Interface edits in a minibinder designed against YddM

The binder covers a largely nonpolar surface, bordered by polar and charged residues, that is formed by helices and adjoining loops of YddM, a putative HTH-type transcriptional regulator from Brevundimonas. All structures and effects described here are computed, not measured, and come from comparing predicted interfaces.

Target sequence: MTKMTAPTHPGEIIRDHILPAFGLTIVSAAEALGVARPGFNTMLNGKRALTHEMALKIEALTGVSAEMLTNAQNEYDLAEARARKREIVAGIKKLQPIAA

Starting sequence of the 64-residue minibinder: MVSIDEIVELIAEAMEEEVKRGEVSEERVKRLVEEYAKKYGRPKLAGVIKFGLIMKLRRRLEQQ

Predicted complex (target, then binder):
């Protein structure tokens, strides 16, 4: 794959692929996970981070690994931060390792 | 029973030479994902397998 695609928020993968594969609605999934529906829905829409705790709950419910889901969140977060790279790294000067 | 992560790894291994050459096509990814999802009894999770595979392949291509 040679084209650059922005990383996908793991909430979209859960909403669009995982929940349907198990016949779950947002309501029934929130109930099964023991979480509040509004916060869960916000995460599924990519507007709140997937937490490690939520990733473990989804793994317990579905078997999709928490590692896959948290790696996706990390890639999404880093891509978002890179869009602001100039602001974040302003004034930082790269060092070189010391010579032997 | 083979996990989603194991299926992703198997596909990545099958694509090892393509990855080394930097010649990964979207059609090849789609075809292999559909084939392996069906082979291991997970056709409804093909989208998850594809997602995990794309993340893995992106990292490997960026490291070359």
């Amino acid at each position: 794959m040679t084209k650059m695609t922005a990383p996908t928020h793991p909430g979209e993968i859960i909403r669009d692929h995982i929940l349907p594969a198990f016949g779950l609605t947002i309501v029934s999934a929130a109930e099964a996970l023991g979480v509040a529906r509004p916060g869960f829905n916000t995460m599924l829409n990519g507007k709140r981070a997937l937490t490690h705790e939520m990733a473990l709950k989804i793994e317990a419910l579905t078997g999709v690994s928490a590692e896959m889901l948290t790696n996706a969140q990390n890639e999404y977060d880093l891509a978002e931060a890179r869009a602001r790279k100039r602001e974040i790294v302003a004034g930082i000067k790269k060092l070189q390792p010391i010579a032997a | 029973m083979v996990s989603i992560d194991e299926i992703v790894e198997l596909i990545a291994e099958a694509m090892e030479e393509e990855v080394k050459r930097g010649e990964v096509s979207e059609e090849r990814v789609k075809r292999l994902v559909e084939e392996y999802a069906k082979k291991y009894g997970r056709p409804k999770l093909a989208g998850v397998i594809k997602f995990g595979l794309i993340m893995k392949l992106r990292r490997r291509l960026e490291q070359q």

In the starting model, binder helix 3 supplies most of the contacts. Its V48 rests on target H17 and V64, its F51 on target I13 and A72, and its M55 on target M68, A72 and E75, while its R58 and R59 form salt bridges with target E75. Binder loop residues K44 and L45 cover target A21. In helix 1, binder D5 hydrogen bonds to target S65 and lies near the like charge of target E67. Each mutant is made from the running best, initially this design, and compared with it.

The first mutant, F to E at position 51, gives a predicted gain. The phenylalanine lay against target I13 and A72; the glutamate keeps I13 and also packs against and hydrogen bonds to target T8, suggesting that this site rewards a polar tip. Elsewhere, binder I4 meets target M68, binder M55 meets target N71, and binder R58 exchanges its salt bridge for a hydrogen bond to the backbone of target T5. This mutant becomes the running best.

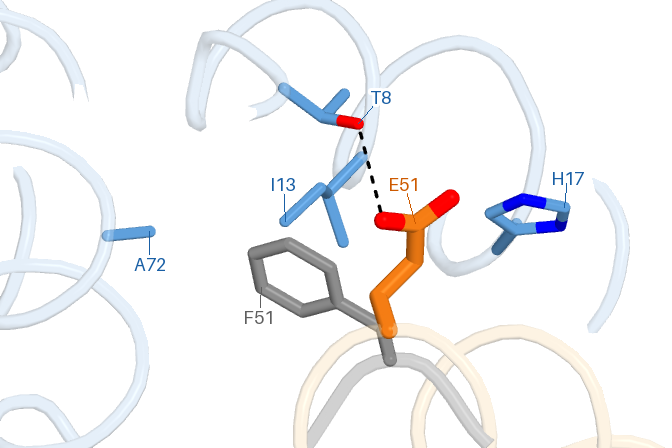
F to E at position 51, with the old side chain in gray, the new one in orange, and target T8, I13, H17 and A72 in blue. In every panel, a dashed line is a polar contact in that particular model; the description keeps to bonds found in a majority of the models.

E to L at position 26, in helix 2, leaves the prediction essentially unchanged. The glutamate has no stable contact with the target, and the leucine only grazes target M4, probably burying too little surface to matter. The edit is not kept.

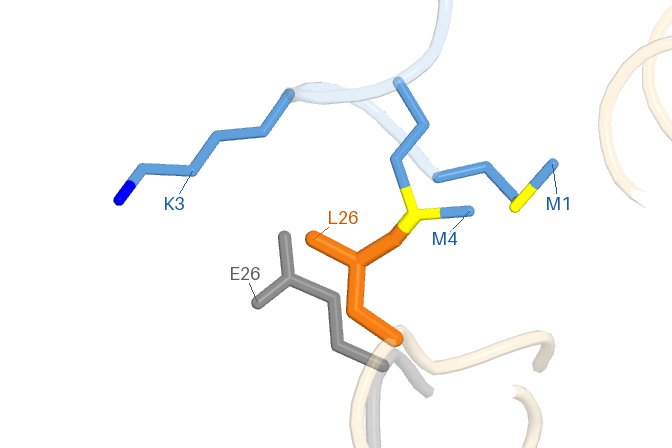
E to L at position 26, with target M1, K3 and M4.

A large predicted loss follows from M to Y at position 55. The methionine on helix 3 lies across target N71, A72 and E75, whereas the tyrosine keeps N71 and E75 but misses A72. A flexible chain can plausibly settle over the small alanine in a way that a broad, rigid ring cannot. Methionine stays.

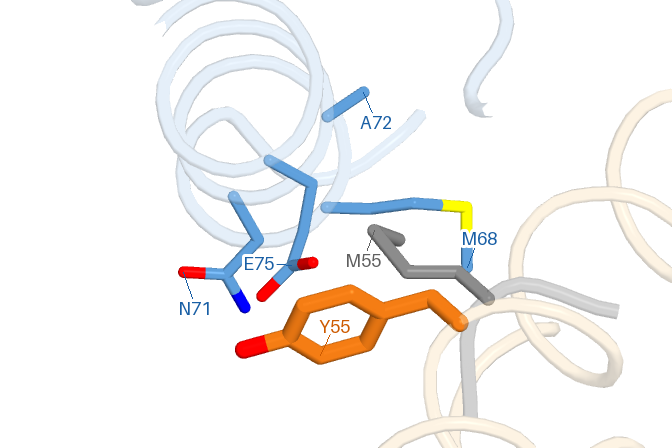
M to Y at position 55, with target M68, N71, A72 and E75.

E to Q at position 51 produces a predicted loss. Glutamine still reaches target I13 but gives up both the packing and the hydrogen bond with target T8. Binder I4, K44 and M55 also lose their respective contacts with target M68, A21 and N71, although binder R58 regains its salt bridge to target E75. Because the two side chains are nearly the same size, the carboxylate, a stronger acceptor for the threonine hydroxyl, is the likely advantage of glutamate, which is retained.

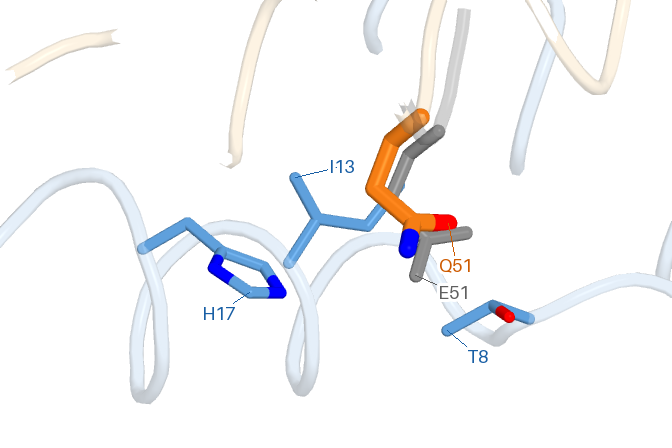
E to Q at position 51, with target T8, I13 and H17.

With V to S at position 48, the predicted loss is large. Valine on helix 3 sits firmly against target H17 and I18, while serine only skims these residues and target M68. Binder I4 also parts from M68. A small polar side chain appears to leave this mostly nonpolar patch poorly filled, and the edit is discarded.

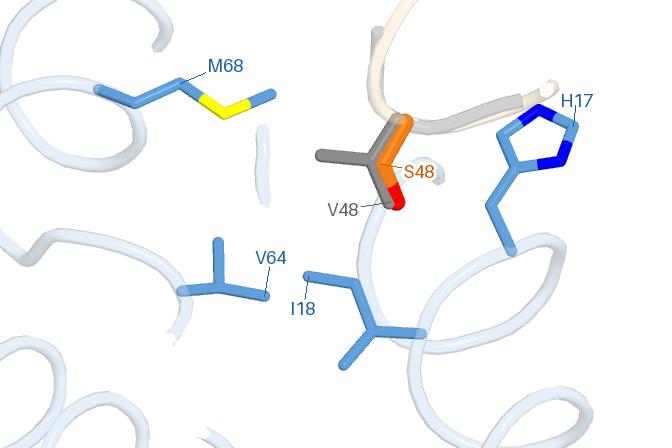
V to S at position 48, with target H17, I18, V64 and M68.

S to I at position 25 makes no appreciable difference to the prediction. Neither side chain holds a consistent contact with the target from this loop position, so the added nonpolar surface seems to find no partner. The running best stands.

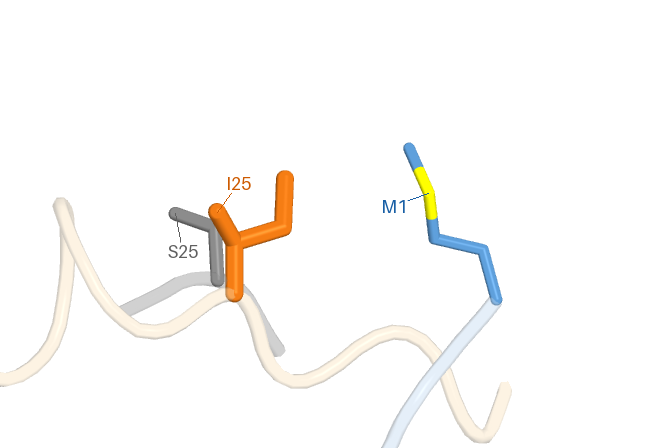
S to I at position 25, with target M1.

The mutant with R to P at position 58 shows a large predicted loss. Arginine hydrogen bonds to the backbone of target T5 and leans on target P7. Proline does neither, and binder I54 loses contact with target M4 as well. Lacking a backbone amide hydrogen, proline may also distort helix 3, an effect that cannot be separated here from removal of the arginine. The edit is dropped.

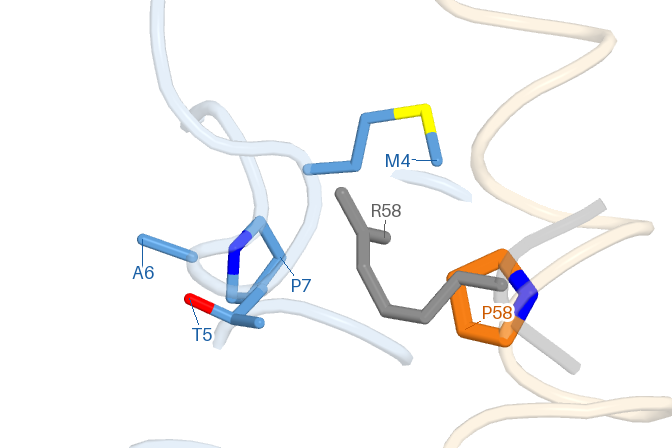
R to P at position 58, with target M4, T5, A6 and P7.

R to W at position 58 also brings a large predicted loss. Tryptophan spreads over target M4, T5, A6, P7 and A79 but lacks the arginine's hydrogen bond to the T5 backbone. Binder V24 picks up target M4, and binder K44 leaves target A21. Taken with the proline mutant, this suggests that the site depends on arginine's hydrogen bonding, and perhaps its charge, and that broader packing is no substitute. Arginine remains in place.

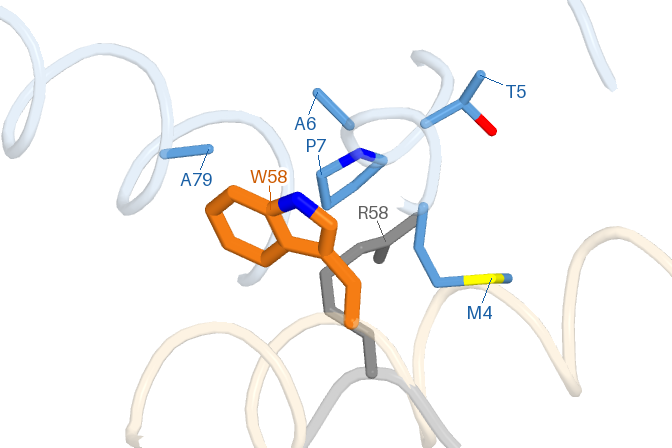
R to W at position 58, with target M4, T5, A6, P7 and A79.

E to D at position 26 is predicted to be neutral. The shorter acid brushes target M1, where the glutamate had no lasting contact. As with leucine, the result points to a position peripheral to the interface, and the edit is not adopted.

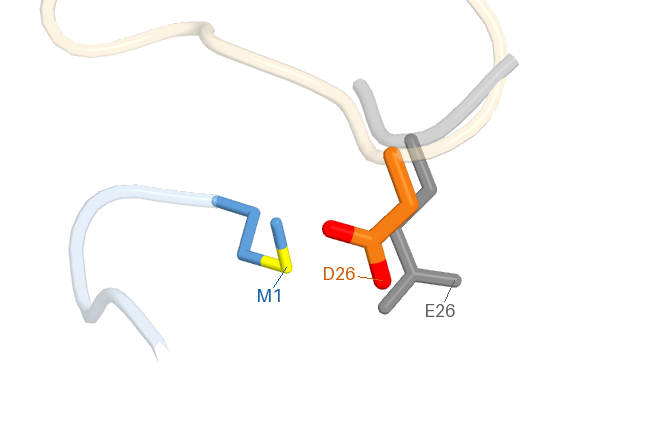
E to D at position 26, with target M1.

The prediction holds about level after E to Q at position 16. This helix 1 residue has no persistent target contact with or without its charge. The salt bridge between binder R58 and target E75 reappears without evident benefit, and the running best is unchanged.

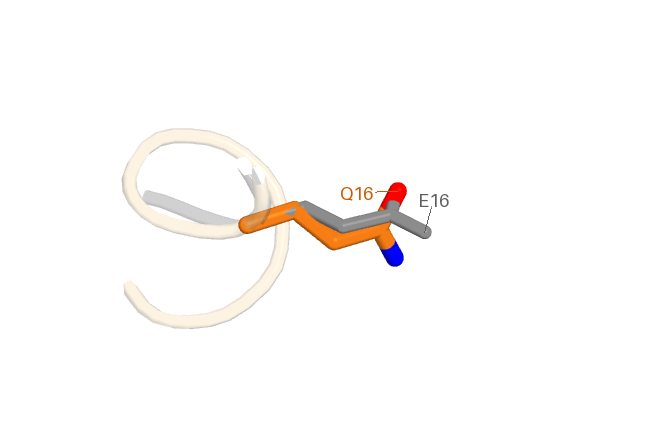
E to Q at position 16, with no target residue near enough to be drawn.

V to T at position 48 results in a predicted loss. Valine contacts target H17 and I18, whereas threonine contacts target I18 and V64; binder R58 again pairs with target E75. Threonine preserves the branched shape but replaces a methyl group with a hydroxyl. Its loss is smaller than that of serine, consistent with both bulk and nonpolar character contributing here. Valine is kept.

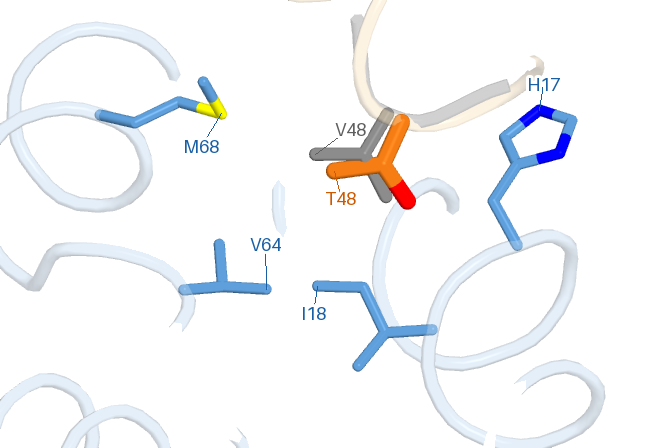
V to T at position 48, with target H17, I18, V64 and M68.

K to S at position 44 yields neither a predicted gain nor a loss. Both side chains rest on target A21 from the binder loop, so that contact seems not to need lysine's length or charge. The bridge from binder R58 to target E75 forms here too. The edit is not carried forward.

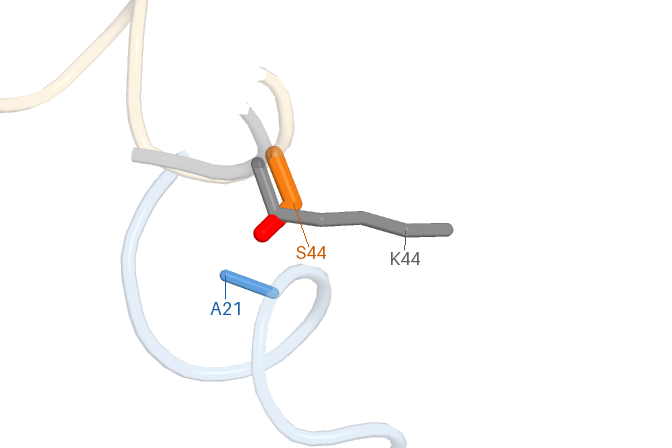
K to S at position 44, with target A21.

Together, G to E at position 22 and I to A at position 54 give a predicted gain. In the binder loop, glycine scarcely reaches target T2, while glutamate packs against it and forms a backbone hydrogen bond with it. On helix 3, alanine surrenders most of the isoleucine's contact with target M4, and binder R58 recovers its salt bridge to target E75. The smaller side chain may let the target's N-terminal segment settle against the loop, but neither edit is tested alone, so the gain belongs to the pair. Both enter the running best.

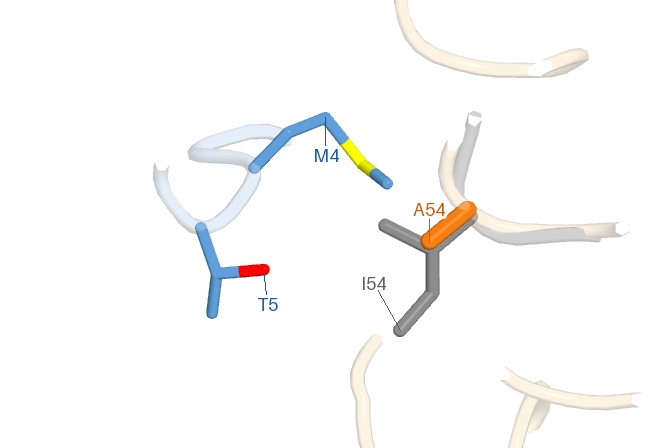
I to A at position 54, with target M4 and T5.

Combining S to D at position 25 with G to E at position 47 causes a large predicted loss. Loop position 25 only grazes target M1 before and after. On helix 3, glycine makes marginal contact with target H17, whereas glutamate presses against it, and binder V48 loses contact with target V64. Crowding near the histidine is one possible cause, although this mutant alone cannot distinguish the two edits. The pair is set aside.

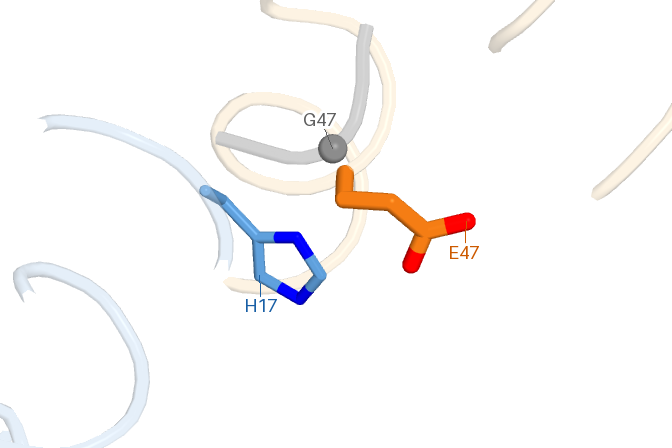
G to E at position 47, with target H17.

On its own, S to D at position 25 has no clear predicted effect and is not kept. Aspartate, like serine, just brushes target M1. Binder V48 again loses target V64, so that lapse does not account for the preceding result. The comparison implicates the glutamate at position 47, perhaps because glycine leaves the room helix 3 needs beside target H17.

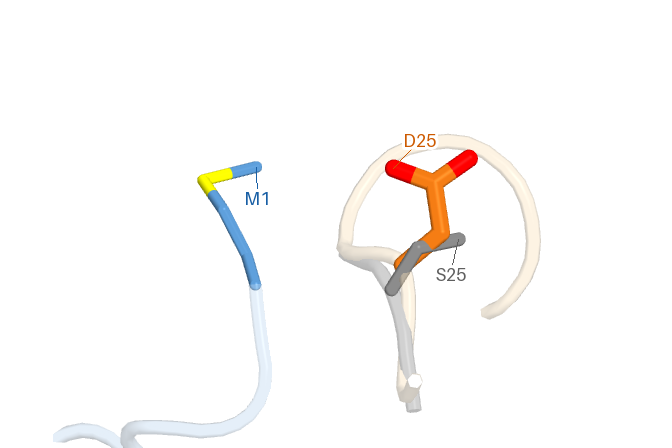
S to D at position 25, with target M1.

A predicted gain comes from G to F at position 52. Glycine hardly reaches target M68, while the phenylalanine ring extends from helix 3 onto target V64, M68 and L69, and burial of this nonpolar patch is the likely benefit. Binder V24 and M55 gain contacts with target M4 and M68, respectively, and binder E62 forms a salt bridge with target R82. In exchange, binder I4 leaves target M68, binder V48 leaves target V64, and binder D5 loses its hydrogen bond to target S65. The edit is kept.

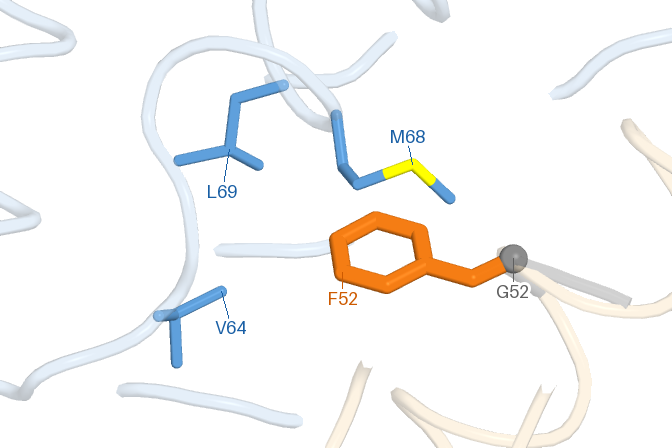
G to F at position 52, with target V64, M68 and L69.

This mutant is the best design overall, with the sequence: MVSIDEIVELIAEAMEEEVKREEVSEERVKRLVEEYAKKYGRPKLAGVIKEFLAMKLRRRLEQQ

It carries G to E at position 22, F to E at position 51, G to F at position 52 and I to A at position 54. The predicted gain over the starting design is large, and the interface is modelled with confidence.

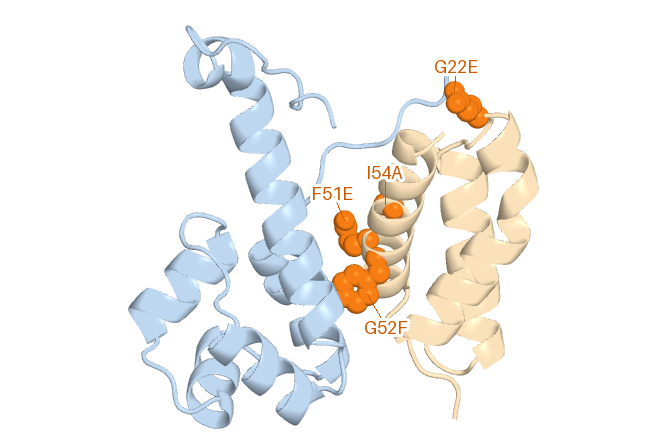
The whole final complex, with the target in pale blue, the binder in pale orange and the side chains that differ from the start as orange spheres.

Against this target, the predictions favor a binder whose helix 3 combines nonpolar packing with specific hydrogen bonds. The preferred packing residues are a branched, nonpolar valine at position 48 against target H17 and I18, a phenylalanine at 52 over target V64, M68 and L69, and a flexible methionine at 55 across target M68, N71, A72 and E75. The preferred polar residues are a glutamate at 51 that bonds to target T8 and an arginine at 58 that bonds to the backbone of target T5. That arginine's salt bridge to target E75 appears with gains, losses and neutral outcomes alike, so it is a poor guide by itself.

Around this core, the favored design holds target T2 through backbone hydrogen bonds from binder E22, E23 and V24, and surrounds target M4 with binder V24, L57, R58 and L61. Binder K44 and L45 cover target A21, and binder E62 pairs with target R82. Glutamate at 22 and alanine at 54 are supported only as a pair, and the single edits tried at positions 16, 25, 26 and 44 change little. The predictions argue against serine or threonine at 48, glutamine or phenylalanine at 51, tyrosine at 55, proline or tryptophan at 58 and, by inference, glutamate in place of the glycine at 47.